Nanobody design against the La domain of LHP1

The nanobody covered a mostly helical surface on the HTH La-type RNA-binding domain of LHP1 from Cryptococcus neoformans var. grubii serotype A. There, exposed aromatic rings lay among polar and charged side chains, beside the domain's N-terminal loop.

Target sequence: VPNLDPLRFYVLGQVEYYFSMQNLAMDFFLRQQMDSEGWIDIAMIASFNRIKSLTPETSIVRECMILSNYLEVREDKVRLSGAESHRWVLP

Starting nanobody: QLQLVESGGGLVQAGGSMRLSCAASGSIPFDITGWHRQAPGKQRELVAAIGFSATYYDDSVKGRFTISRDNTKNTVYLQMNSLKVEDTAVYYCARGPDLDLPGVKYWGQGTQVTVSS

All structures and binding outcomes here were computational estimates, and none was measured. Numbering runs sequentially along each chain and follows no antibody scheme.

At the start, binder Ile32, Ala49, Ala54 and Tyr56 surrounded target Phe9, while binder Thr55 paired with the backbone of the N-terminal loop. In CDR3, Asp98 formed a salt bridge with target Arg50.

Step 1. F30L changed a CDR1 ring resting on target Ser20 and Tyr70, and L99G removed a CDR3 side chain grazing target Tyr10. The pair scored above the start and became the working design. Neither new residue held a steady contact, but the binder shifted, bringing its Ile32 onto target Gly13 and its Phe52 onto target Tyr17 and Ser20. This reseating may have outweighed the loss of binder Asp98's salt bridge.

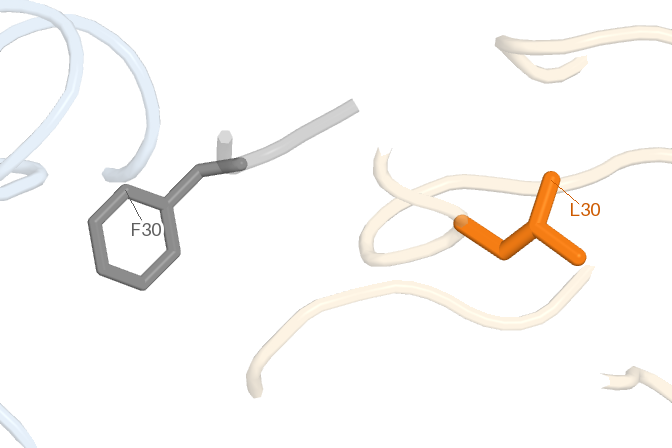
F30L, with the old binder overlaid on the new pose, the old side chain gray and the new orange; target residues, blue elsewhere, are too distant to draw. Here and below, any dashes link polar atoms that lie close in one sampled model; only those that persist from model to model count as bonds in the text.

Step 2. A49F and A54D replaced two CDR2 alanines touching target Phe9, the second also touching Leu4. The result scored far below the working design, and the binder could not be placed reliably. A bulky ring, a charge among hydrophobic neighbours, or both may have spoiled the fit.

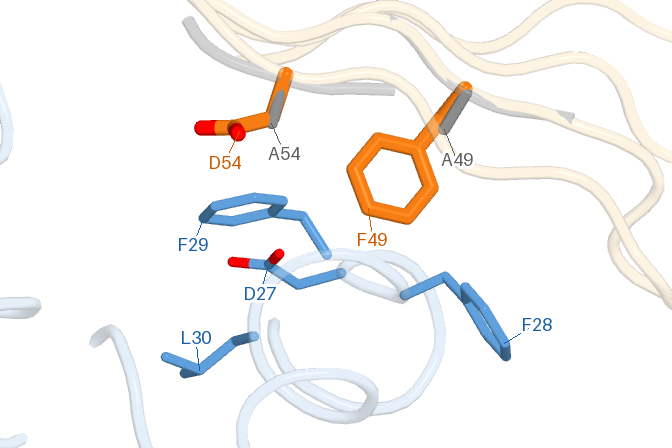
A49F and A54D, old binder overlaid on the new pose, with target Asp27, Phe28, Phe29 and Leu30.

Step 3. L30F restored the ring where leucine had no stable contact, while D100T replaced an aspartate now salt-bridged to target Arg50. Predicted binding was essentially unchanged, and neither mutation was kept. Binder Phe30 met target Tyr17 and binder Pro29 reached target Met21 and Gln22, but the threonine made only glancing contact and binder Phe52 left target Tyr17 and Ser20. Gains and losses apparently cancelled.

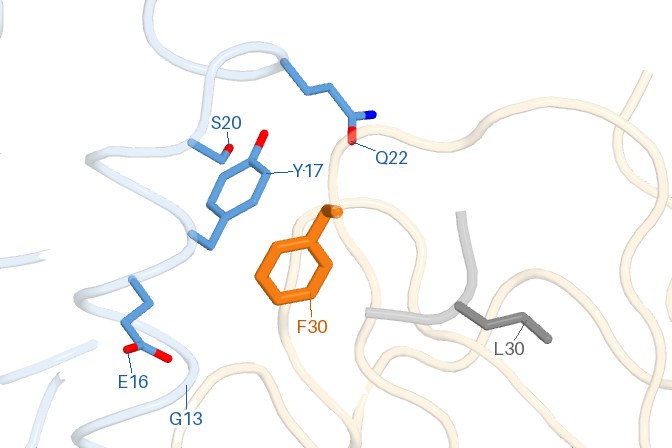
L30F, old binder overlaid on the new pose, with target Glu16, Tyr17, Ser20 and Gln22.

Step 4. F52L replaced the CDR2 ring lying across target Glu16, Tyr17, Ser20 and Tyr70, and Y57P changed a residue whose backbone hydrogen-bonded to target Asn3. Together they were expected to hurt binding severely and were dropped. No dependable binding arrangement emerged. Leucine covers less surface, and proline constrains the backbone and lacks an amide hydrogen, so either could have been responsible.

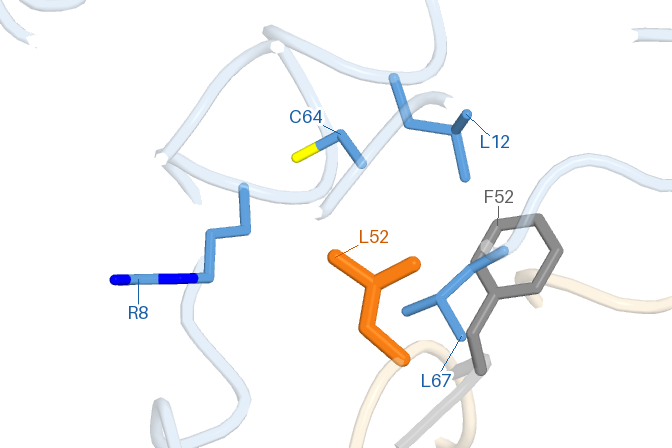
F52L, old binder overlaid on the new pose, with target Arg8, Leu12, Cys64 and Leu67.

Step 5. In CDR2, I50V shortened a residue brushing target Phe9, and Y56I replaced a ring against target Pro6 and Phe9. This variant scored about level with the working design, which stayed. Binder Ile56 kept both contacts and added target Leu4, suggesting that hydrophobic bulk could substitute for the ring.

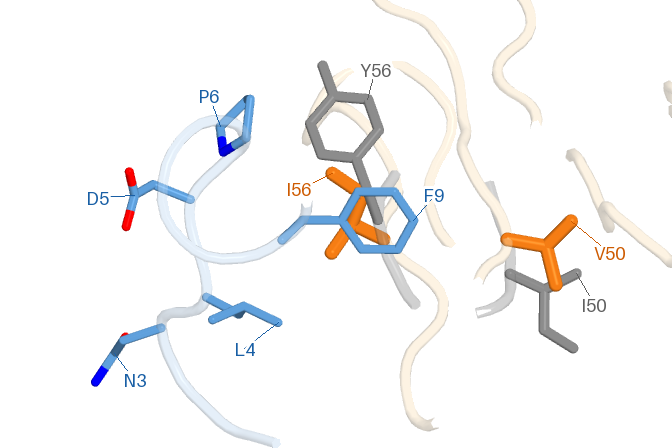
Y56I and I50V with target Asn3, Leu4, Asp5, Pro6 and Phe9.

Step 6. S53Y enlarged a CDR2 serine hydrogen-bonded to target Glu16 and the Asn69 backbone, while P102Q changed a CDR3 proline skimming target Gln14 and Arg50. Scoring far below the working design, the pair was discarded. Binder Tyr53 traded the serine's bonds for one to target Tyr70, and binder Gln102 reached the target's own Ser53 and Leu54. Binder Ala54 left target Phe9, so the tyrosine may have displaced CDR2.

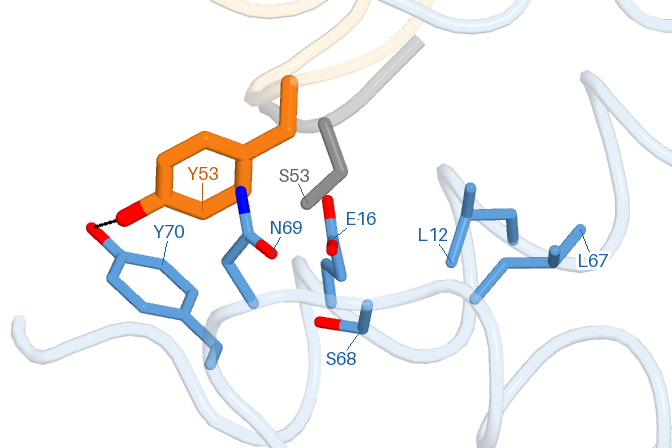
S53Y with target Leu12, Glu16, Asn69 and Tyr70.

Step 7. I50K and P102S altered residues in faint contact, the first with target Phe9, the second with target Gln14 and Arg50. Little change in binding was expected, and the working design stood. Binder Lys50 stayed marginal, while binder Ser102 met target Tyr10. As the pose moved, binder Pro97 and Asp98 engaged target Arg50, perhaps offsetting its lost salt bridge to binder Asp100.

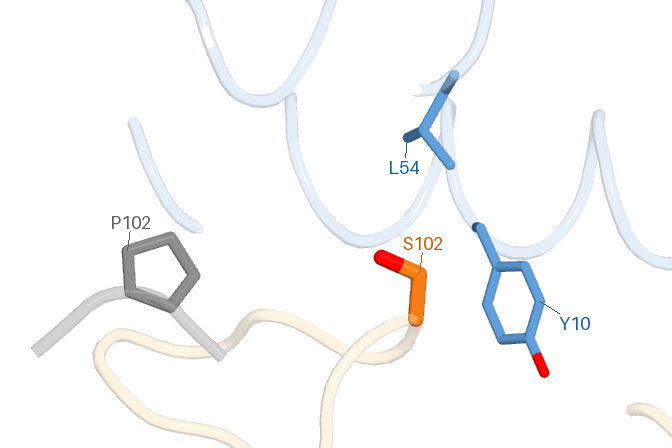
P102S, old binder overlaid on the new pose, with target Tyr10 and Leu54.

Step 8. L30F changed a leucine without a steady partner, G51R a CDR2 glycine grazing target Phe9, and Y57S a tyrosine whose backbone bonded to target Asn3. The trio scored above the working design and replaced it. In a shifted pose, binder Arg51 lay along target Phe9, Gly13 and Tyr17 and hydrogen-bonded to Gln14, while binder Phe30 and Ser57 touched little and Asp100 lost its salt bridge. A helical glycine such as target Gly13 leaves room above it, and filling that room plausibly helped, though no mutation was isolated.

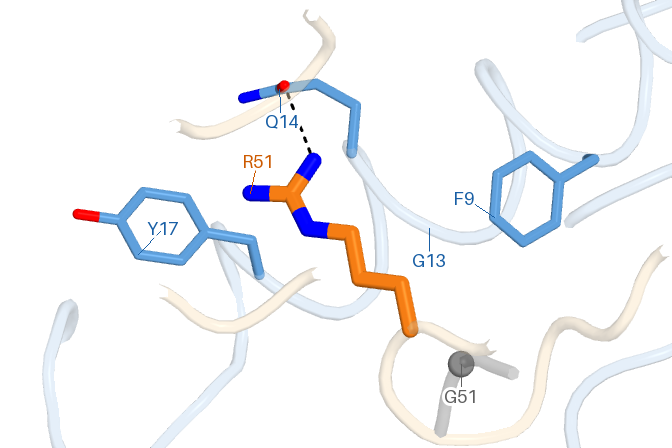
G51R with target Phe9, Gly13, Gln14 and Tyr17.

Step 9. R51G removed that arginine from the target helix, while G99L and D100T changed CDR3 residues lightly touching target Tyr10, the glycine also Arg50. The set probably scored below the working design and was not kept. Binder Thr100 settled on target Tyr10, but binder Gly51 and Leu99 made only faint contacts, and Phe52 slid off target Tyr17 and Ser20. Emptying the space over target Gly13 was a plausible cost.

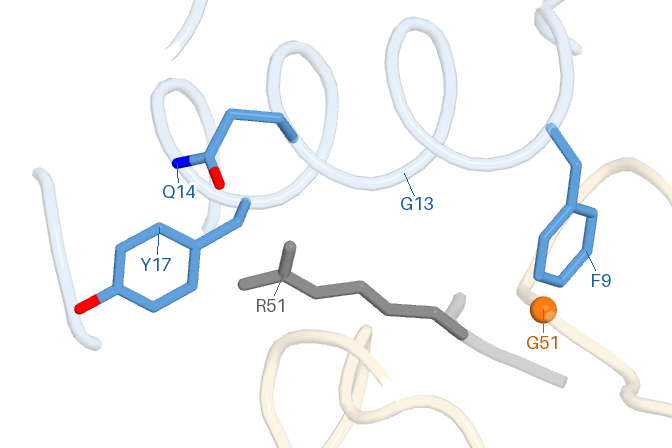
R51G with target Phe9, Gly13, Gln14 and Tyr17.

Step 10. F52L replaced the ring on target Glu16, Tyr17 and Ser20, and A54Y enlarged the alanine against target Phe9 and Leu12. These mutations were expected to hurt greatly and were rejected. Binder Tyr54 touched more of the target, adding Pro2, Leu4 and the Gly13 backbone, but binder Leu52 met only target Tyr70, and binder Arg51 lost its bond to target Gln14. The added contacts apparently could not repay the disturbance to CDR2.

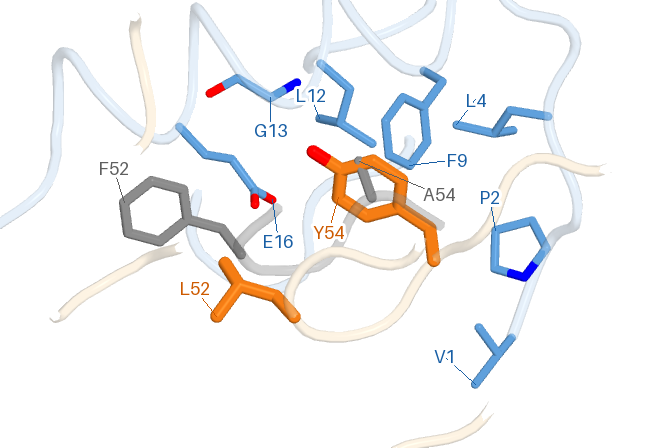
A54Y and F52L with target Pro2, Leu4, Phe9, Leu12, Gly13 and Glu16.

Step 11. In CDR3, D98Y replaced an aspartate whose backbone bonded to target Arg50, and L101W a leucine against target Tyr10. The variant scored far below the working design and was set aside. Binder Tyr98 reached target Gly13 and Tyr17, and binder Trp101 hydrogen-bonded to target Tyr10. The new rings may have competed with CDR2, since binder Arg51 lost its bond to target Gln14 and binder Phe52 left target Glu16 and Tyr17.

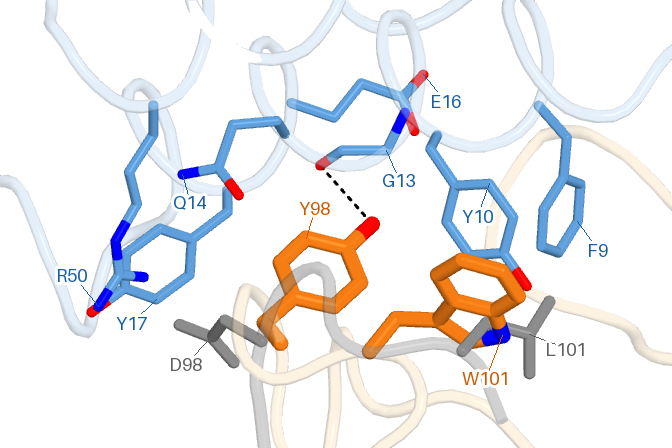
D98Y and L101W with target Tyr10, Gly13, Tyr17 and Arg50.

Step 12. R51L shortened the arginine spanning target Phe9, Gly13, Gln14 and Tyr17, and D98Y replaced the aspartate beside target Arg50. Predicted binding fell steeply, so the working design remained. Binder Leu51 kept only target Phe9 and Gly13, while binder Tyr98 took over target Gln14 and Tyr17. Covering that patch from CDR3 seemed a poor substitute, although the contacts did not explain so large a drop.

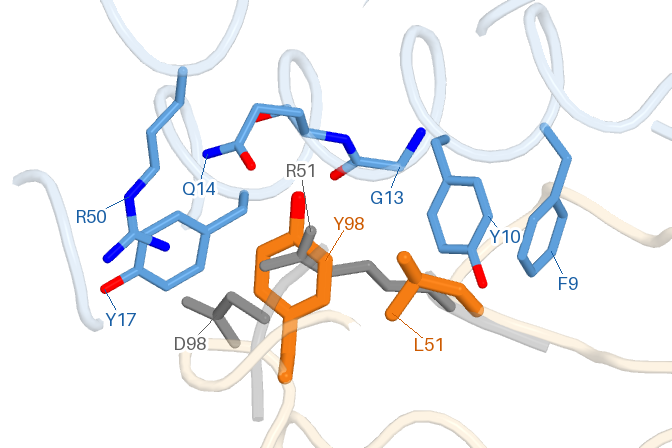
D98Y and R51L with target Phe9, Gly13, Gln14 and Tyr17.

Step 13. R51Y and D98W changed the same helix-spanning arginine and the aspartate beside target Arg50, while A54N replaced the alanine on target Phe9 and Leu12. The combination scored roughly even with the working design and was not adopted. Binder Tyr51 covered target Phe9 and Gly13, binder Asn54 added hydrogen bonds to target Glu16 and the Val1 backbone, and binder Trp98 spread over target Tyr10, Gly13, Gln14 and Tyr17. These gains may have balanced binder Phe52's departure from target Tyr17 and Ser20.

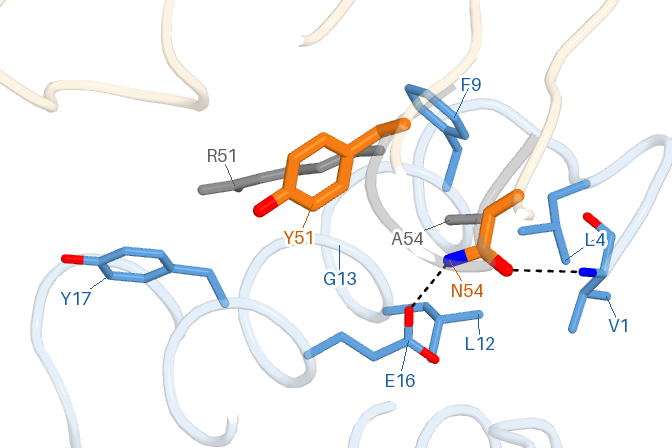
A54N and R51Y with target Val1, Phe9, Leu12, Gly13 and Glu16.

Step 14. D98I and P102I put isoleucines where CDR3 had bonded to target Arg50 and brushed target Tyr10. They were expected to hurt substantially and went no further. Binder Ile98 met target Tyr17, while binder Ile102 found no lasting partner. The pose shifted, pulling binder Phe52 off target Tyr17 and Ser20 and breaking binder Arg51's bond to target Gln14, which may explain the loss.

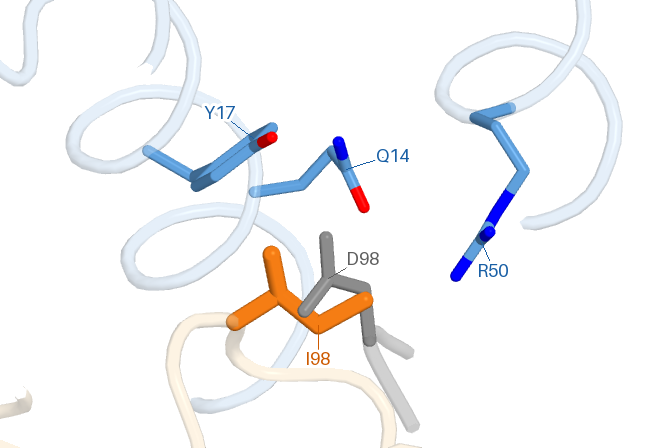
D98I with target Gln14, Tyr17 and Arg50.

Step 15. P29S changed a CDR1 proline without stable contacts, R51W the arginine over target Gly13, and D98I the aspartate beside target Arg50. This set scored below the working design and was dropped. Binder Trp51 covered target Phe9, Tyr10, Gly13 and Gln14, binder Ile98 touched target Tyr17, and the serine stayed free. Binder Ser53 and Thr55 lost their backbone bonds to target Val1, a possible cause.

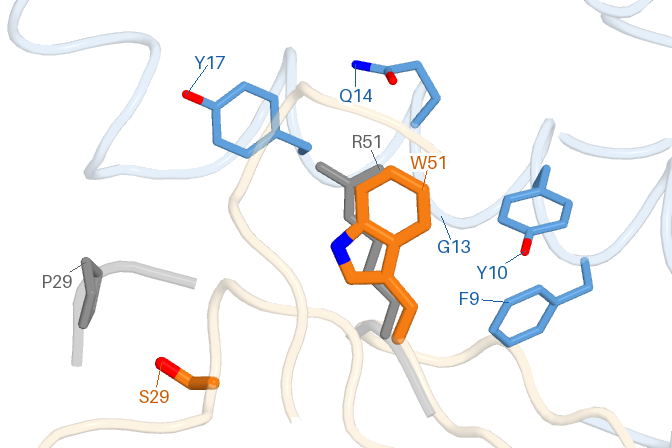
R51W and P29S with target Phe9, Tyr10, Gly13, Gln14 and Tyr17.

Step 16. D31E lengthened a CDR1 aspartate with no steady partner, and R51F replaced the arginine on target Phe9, Gly13, Gln14 and Tyr17. The pair was expected to help and became the working design. Binder Glu31 hydrogen-bonded to target Gln22, while binder Phe51 lay against target Phe9, Tyr10, Gly13 and Gln14. Other contacts held. The acid's longer reach, the ring's fit among aromatic neighbours, or both could explain the gain.

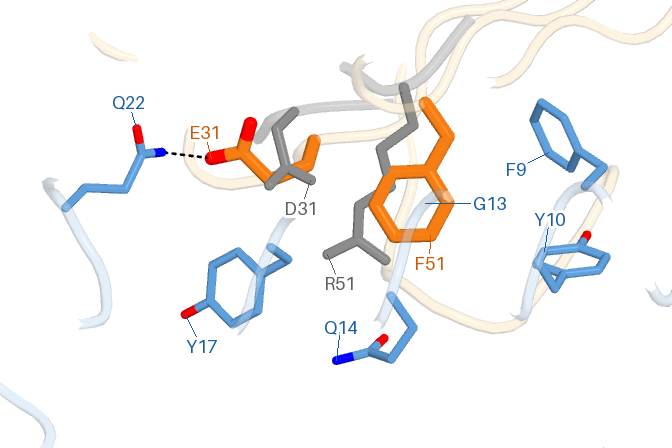
R51F and D31E with target Phe9, Tyr10, Gly13, Gln14 and Gln22.

Step 17. E31Y replaced the glutamate bonded to target Gln22, and F52L the ring on target Glu16, Tyr17 and Ser20. The result scored far below the working design, which was retained. Binder Tyr31 held no steady contact, binder Leu52 lost target Ser20, and binder Phe51 lost target Tyr10. The missing hydrogen bond and the thinner coverage of the helix may both have contributed.

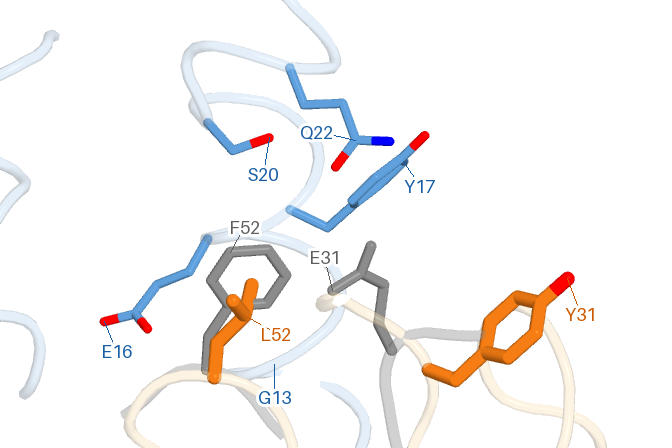
F52L and E31Y with target Glu16, Tyr17, Ser20 and Gln22.

The best design came from step 16 and carried D31E, G51F, Y57S and L99G relative to the start. It scored far above the starting nanobody, with a confidently predicted interface.

Final sequence: QLQLVESGGGLVQAGGSMRLSCAASGSIPFEITGWHRQAPGKQRELVAAIFFSATYSDDSVKGRFTISRDNTKNTVYLQMNSLKVEDTAVYYCARGPDGDLPGVKYWGQGTQVTVSS

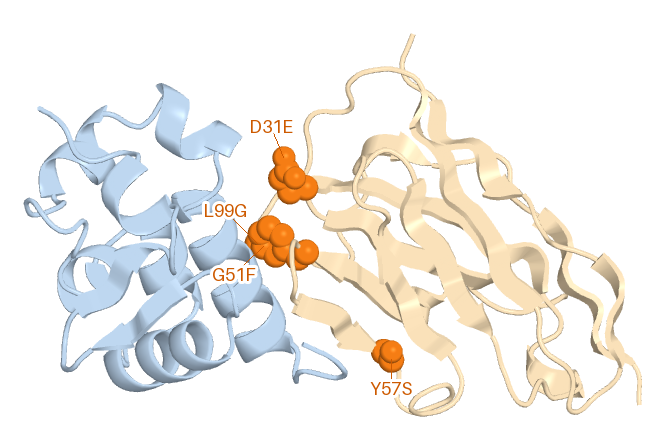
The whole final complex, with the target pale blue, the binder pale orange and side chains differing from the start as orange spheres.

The predictions favored an interface carried by CDR2. Binder Phe51 covered target Gly13 and its aromatic neighbours, while binder Phe52 spanned target Glu16, Tyr17 and Ser20. At binder position 51, arginine and then phenylalanine accompanied gains, whereas leucine, tyrosine and tryptophan did not, always alongside other mutations. Target Phe9 was best served by binder Ile32, small residues at 49 and 54, and tyrosine or isoleucine at 56. Around this core, the favored design had binder Ser53 bonding to target Glu16, binder Thr55 and Ser57 holding the target's N-terminal loop, binder Glu31 reaching target Gln22, and binder Leu101 against target Tyr10.

The predictions disfavored every design containing F52L, although it was never tried alone. They also disfavored combinations with aromatic rings at binder positions 49, 53 or 54, aspartate at 54, proline at 57, or tyrosine or isoleucine at 98, though tryptophan at 98 was tolerated once. Overall, they favored filling the space over target Gly13 while keeping binder Phe52 seated and the neighbouring CDR2 hydrogen bonds intact.